# Changing a minibinder against ZapA, variant by variant

The target was the cell division protein ZapA from an unclassified Synechococcus.

Target sequence: MGSKVVCRPAGRAEAVQLGLTERELTELAQKSVQLILSPREGDSEALIQYKSSAEFRAGVHLACAAMVLVLAENNERLSQQLQATLQNLSAAVETPSEKAAGS

Starting binder sequence: SRKDRLRLAARERAARKLKSFLGQSQGLRRLAAEQAAGGSEEAEERERNVNAMLDEAERLYPQFIREELRRVEEEIERELA

Here is the predicted structure of the unmutated complex.
Amino acid sequence: MGSKVVCRPAGRAEAVQLGLTERELTELAQKSVQLILSPREGDSEALIQYKSSAEFRAGVHLACAAMVLVLAENNERLSQQLQATLQNLSAAVETPSEKAAGS
Amino acid sequence: SRKDRLRLAARERAARKLKSFLGQSQGLRRLAAEQAAGGSEEAEERERNVNAMLDEAERLYPQFIREELRRVEEEIERELA
């Protein structure tokens, strides 16, 4: 176990935040759902009816759920790749005070 | 009869659409659970939020299917009037 390989705690070994946090991602996704589903000025009557349809709304929720998972996975993998790269660089230099434990 | 064939075709099409939709939703639930299996608190919160969105989608899509079947039945009945 140990702290994350990049140490962490909390302490000064905390991982670098890349991209949106999960909370921010979820909030943006919900805001986007509401924006997409809301009538807009200039929408035709047919478009307003389609936006209110169960088919469209179900599809929007499904698509947004998928995108949340994709973006979160991508952010997590980028963070892990960055951490691994930094650890490899630190090991190659062998500079103790600069190992991923740095804040 | 011709009407019975039309009803059967509509029901089979609706069943295929519903099965496909639910399969996609189930696939996303599985992916969310897989991401959360590592025990990360963030990934578990993400799973809950994703499942909430999928719950809403799964509530809505069968409504659409039922409404579509009702409209098709009305059209079938109208052709005899």

The 81-residue binder laid two helices against a helical face of ZapA. The target's Ala58, Leu62, Ala65, Ala66, Val68 and Leu69 formed a nonpolar strip, bordered by polar residues such as Glu22, Thr26, Glu55 and His61. All structures and outcomes here were computed, not measured in an experiment. Each variant was built from and compared with the baseline, the best design up to that point.

## 1. L28W/E42L

In the binder's first helix, Leu28 rested on target Leu62, Ala66 and Leu69; in the second, Glu42 lay against target Glu22. Predicted binding was about the same, and neither change was kept. Trp28 traded target Leu62 for Val70, while Leu42 only grazed Glu22. The larger ring apparently shifted the packing without improving it.

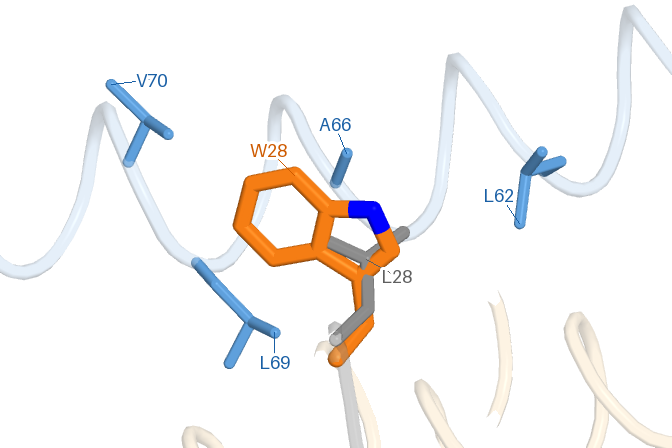
L28W beside target Leu62, Ala66, Leu69 and Val70, with the old side chain gray, the new one orange and target residues blue. In every panel, a dashed line is a polar contact in that particular model; the description keeps to bonds found in a majority of the models.

## 2. L31R

Binder Leu31, in the first helix, touched target Leu69. With arginine there, the design was predicted to bind more tightly and became the baseline. Arg31 formed a salt bridge with target Glu73, suggesting that a long, positive side chain suited this acidic edge of the strip.

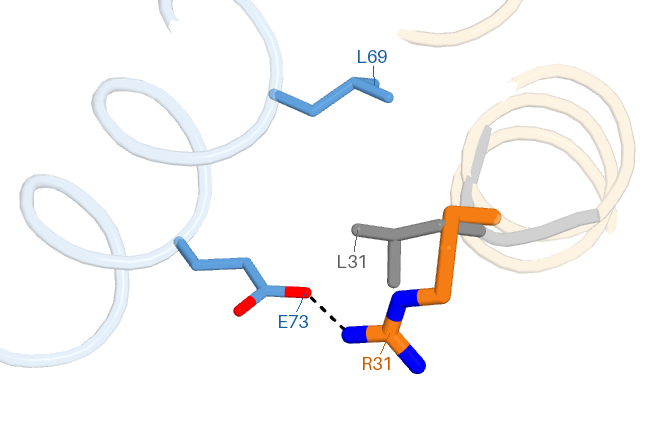
L31R with target Leu69 and Glu73.

## 3. E42K/L60V

In the second helix, binder Glu42 now barely reached target Glu22, while Leu60 covered target Ala54, Arg57 and Ala58. The variant was predicted to bind far more weakly and was dropped. It could not be placed confidently on ZapA, so its contacts were unknown. Valine is shorter than leucine and less favorable in helices, but its effect could not be separated from the charge reversal.

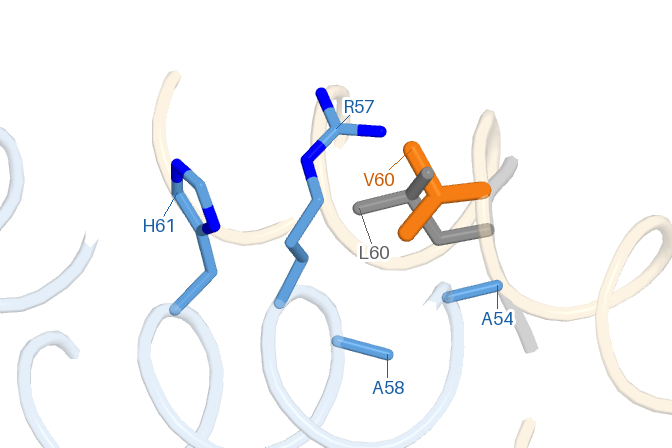
L60V with target Ala54, Arg57, Ala58 and His61.

## 4. R31L/P62F

Binder Arg31 paired with target Glu73, whereas Pro62, in the second helix, had no lasting contact with ZapA. Modelled binding hardly moved, so the baseline stood. Leu31 returned to target Leu69, and Phe62 found no steady partner. The contacts did not explain why giving up the salt bridge cost nothing here; the second change may have compensated indirectly.

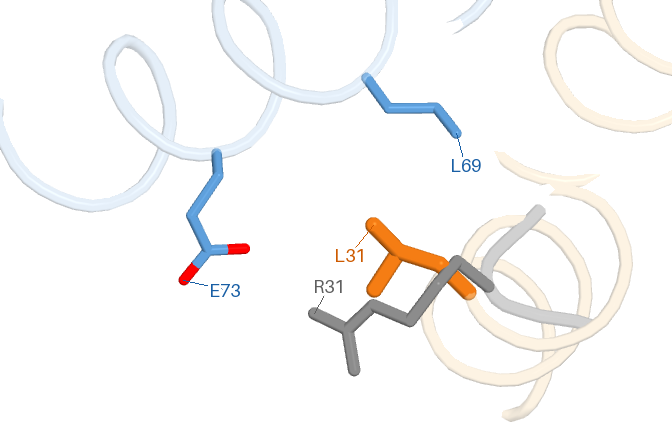
R31L with target Leu69 and Glu73.

## 5. F21N/Q35R

Along the binder's first helix, Phe21 sat on target Ala58 and Leu62, and Gln35 skimmed target Leu69, Ala72 and Glu73. The pair was predicted to bind more tightly, and both changes were carried forward.

Arg35 lay against target Glu73 and made a salt bridge with Glu76, while Asn21 only brushed target Leu62. Elsewhere, binder Lys17 gained a salt bridge with target Glu55. Better charge pairing plausibly outweighed the lost aromatic packing, although neither change was tested alone.

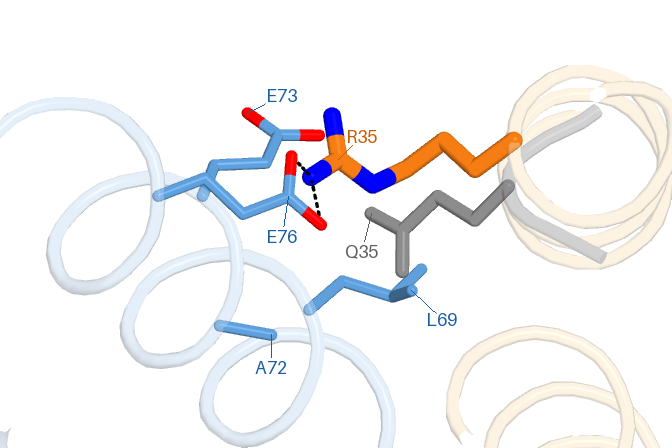
Q35R with target Leu69, Ala72, Glu73 and Glu76.

## 6. P62R

Binder Pro62 still made no steady target contact. Its replacement by arginine was predicted to weaken binding greatly, and proline stayed. Arg62 did not engage ZapA either, but binder Lys17 lost its bridge to target Glu55, and binder Gln24 and Leu54 left target Leu62. Since phenylalanine had been tolerated here in variant 4, an indirect effect of arginine seemed likelier than a strict need for proline.

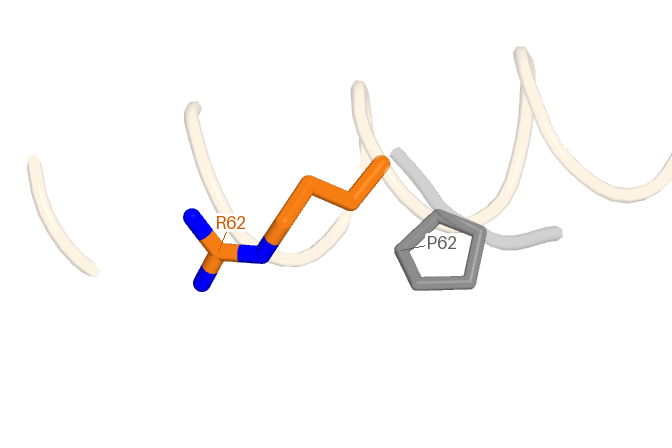
P62R, with no target residue near enough to be drawn.

## 7. L28F/Q63L

Binder Leu28 contacted target Leu62, Ala66 and Leu69, and Gln63, in the second helix, met target Ala54. The variant was predicted to bind about as tightly as the baseline and was not adopted. Both new side chains kept the same partners. As with tryptophan, an aromatic ring at binder position 28 offered no evident advantage.

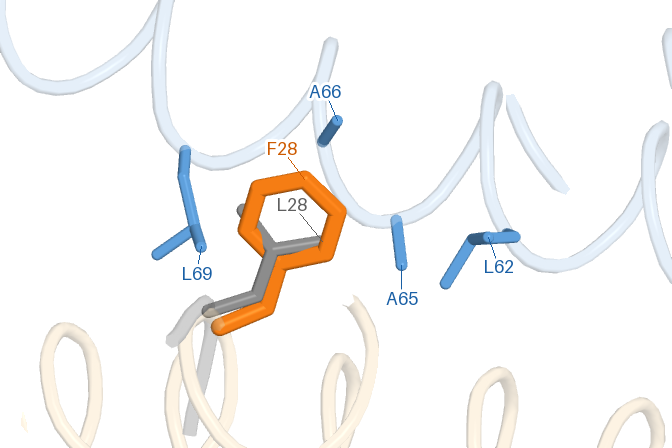
L28F with target Leu62, Ala65, Ala66 and Leu69.

## 8. R46K

From the second helix, binder Arg46 formed salt bridges with target Glu22 and Glu76 and leaned on Leu69 and Ala72. The lysine variant was predicted to bind more weakly and was set aside. Lys46 kept the bridge to target Glu76 but lost the one to Glu22, along with the Leu69 contact. Arginine's broad guanidinium group could probably span the glutamates in a way that lysine's amine could not.

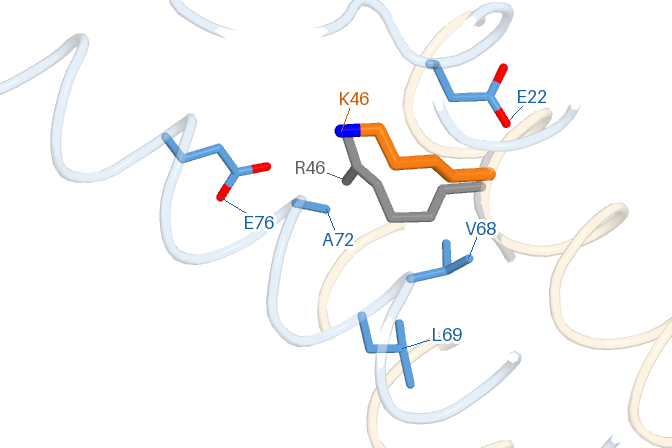
R46K with target Glu22, Val68, Leu69, Ala72 and Glu76.

## 9. E41P/M53F

Binder Glu41, at the start of the second helix, had no steady partner; Met53, farther along, touched target Cys64, Ala65 and Val68. Predicted to bind more tightly, this variant became the baseline with both changes.

Phe53 reached target Thr26, Ala29 and Gln30 on one helix and His61, Cys64 and Ala65 on another, while Pro41 stayed off the interface. A ring filling the space between the target helices was the likely benefit, though a contribution from proline could not be excluded.

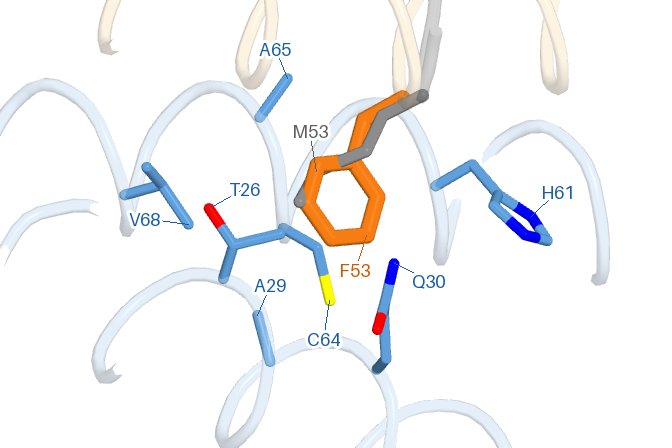
M53F with target Thr26, Ala29, Gln30, His61, Cys64, Ala65 and Val68.

## 10. V50Y/L54F

In the binder's second helix, Val50 touched target Leu69, and Leu54 rested on target Leu62 and Ala65. Computed binding was essentially unchanged, and the baseline remained. Tyr50 hydrogen-bonded to target Glu22 and added packing on Thr26 and Val68; Phe54 kept leucine's partners. Losses nearby, including binder Arg46 against target Leu69, may have offset the gains.

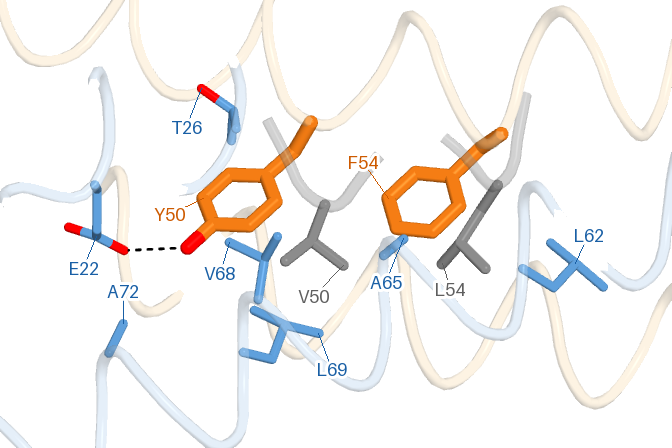
V50Y/L54F with target Glu22, Thr26, Leu62, Ala65, Val68, Leu69 and Ala72.

## 11. K17T/F53V

Binder Lys17, in the first helix, paired with target Glu55, and Phe53 spanned the two target helices. This design was predicted to bind far more weakly and was discarded. Thr17 had no stable contact, and Val53 held only target His61, Cys64 and Ala65. Both replacements seemed too short to do their predecessors' work, though their shares of the loss were unknown.

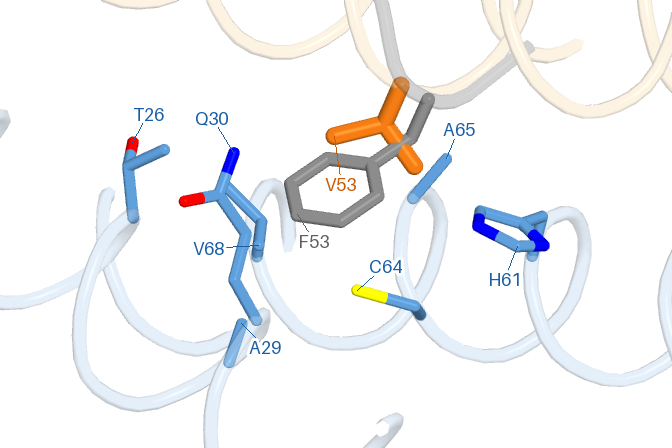
F53V with target Thr26, Ala29, Gln30, His61, Cys64, Ala65 and Val68.

## 12. E56D/Y61R

On the second helix, binder Glu56 lay against target His61, and binder Tyr61 against target Ala58. The prediction was for weaker binding, so neither change was retained. Asp56 still touched the histidine, but Arg61 made no steady contact. Losing the aromatic cover over target Ala58 may have mattered, as may aspartate's poorer fit to a helix.

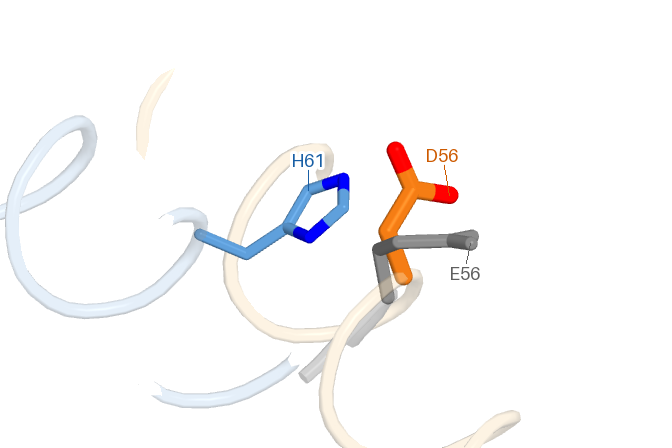
E56D with target His61.

## 13. S25H/R35H

In the first helix, binder Ser25 grazed target Leu62, while Arg35 now bridged to both target Glu73 and Glu76. With two histidines, the binder was predicted to bind more weakly, and the baseline held. His25 settled on target Leu62, but His35 scarcely reached Glu73 and made no salt bridge. Shorter and mostly uncharged at neutral pH, histidine was probably a poor substitute at this acidic patch.

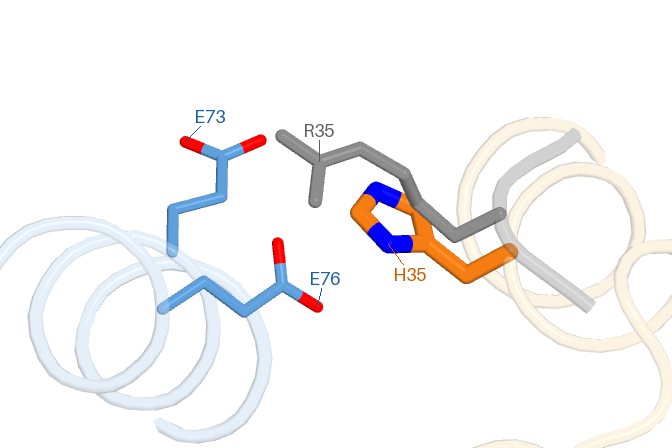
R35H with target Glu73 and Glu76.

## 14. K17R/S40D

Binder Lys17 both packed and paired with target Glu55; Ser40, in the binder's connecting loop, had no regular contact. The variant was predicted to bind more weakly and was not kept. Arg17 preserved the salt bridge without the packing, and Asp40 brought a negative charge near target Glu76. Repulsion there was a plausible cause, but it was not isolated.

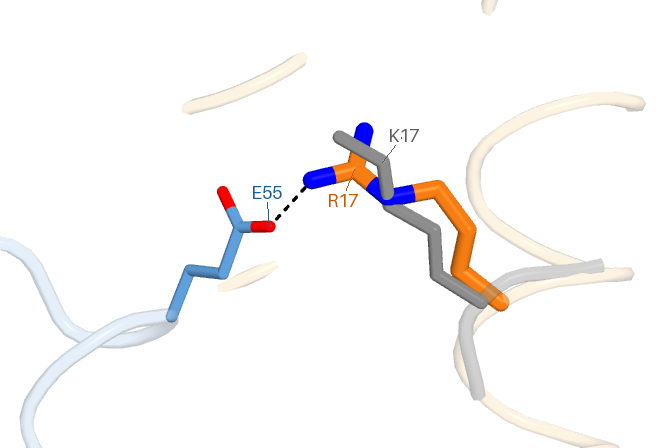
K17R with target Glu55.

## 15. F53K/L60V

Binder Phe53 sat between the target helices, and Leu60 lay on target Arg57 and Ala58. Far weaker binding was predicted, and the variant was dropped. No reliable model of the complex emerged. Burying a charge in place of the ring would probably be costly, but L60V had also been present when variant 3 could not be placed, so either change could have been responsible.

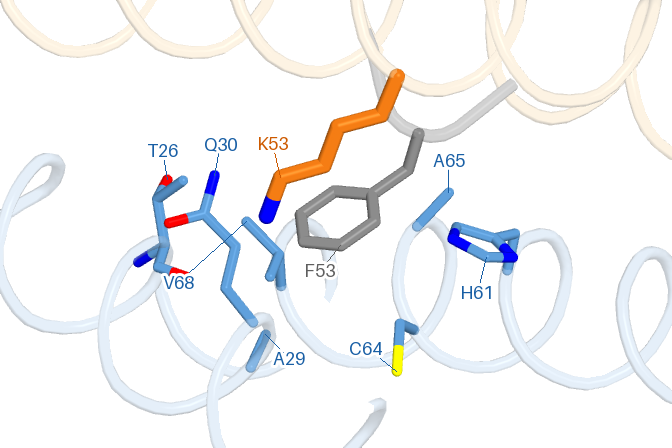
F53K laid onto the earlier design's pose, with target Thr26, Ala29, Gln30, His61, Cys64, Ala65 and Val68.

## 16. R46L/E67D

Binder Arg46 bridged target Glu22 and Glu76, while Glu67, later in the second helix, touched target Ala54 and hydrogen-bonded to its backbone. The pair was predicted to bind more weakly, leaving the baseline in place. Leu46 contacted target Glu22 and Ala72 but could form no salt bridge; Asp67 kept only the hydrogen bond. In line with R46K, lost charge pairing probably contributed.

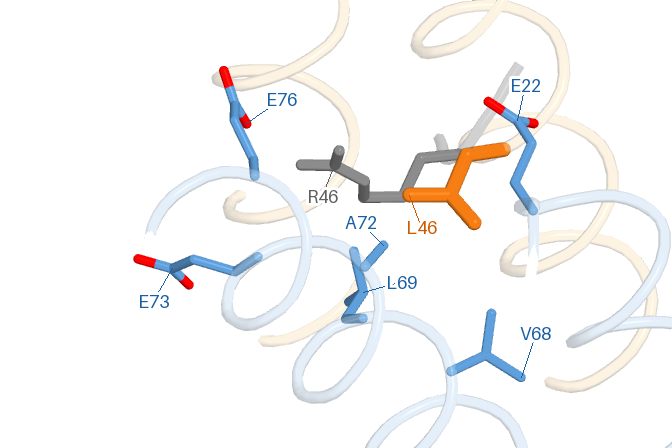
R46L with target Glu22, Val68, Leu69, Ala72, Glu73 and Glu76.

## What ZapA wants from a binder

The best design was variant 9, carrying F21N/L31R/Q35R/E41P/M53F. It was predicted to bind far more tightly than the starting binder, with a confidently modelled interface.

Final binder sequence: SRKDRLRLAARERAARKLKSNLGQSQGLRRRAAERAAGGSPEAEERERNVNAFLDEAERLYPQFIREELRRVEEEIERELA

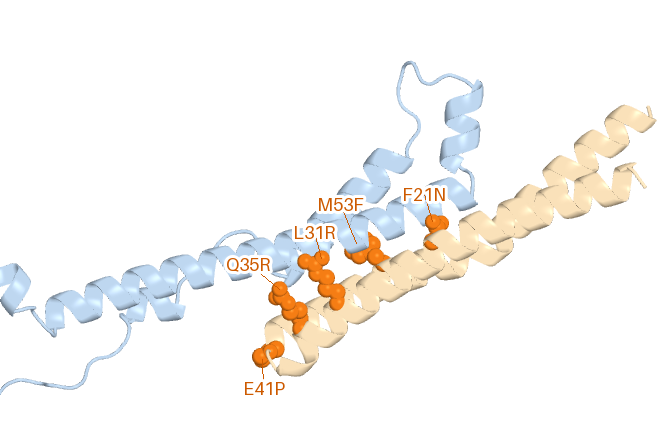
The whole final complex, with the target pale blue, the binder pale orange and the side chains that differ from the start as orange spheres.

The predictions favored a nonpolar center with positive charges at its ends. In the center, that meant phenylalanine at binder position 53, reaching both target helices, with binder Leu28, Val50, Leu54, Leu60 and Tyr61 along the strip. At one end, it meant arginines at binder positions 31, 35 and 46, facing target Glu73, Glu76 and Glu22, though the evidence for Arg31 was mixed. At the other, binder Lys17 paired with target Glu55.

Larger rings at binder positions 28, 50 and 54 brought no predicted gain. The clearest changes to avoid were lysine at 46 and arginine at 62, each tested alone. Paired changes also argued, less directly, against a small or charged residue at 53, valine at 60, arginine at 61, an acidic residue at 40, and giving up the salt bridges from binder positions 17, 35 and 46.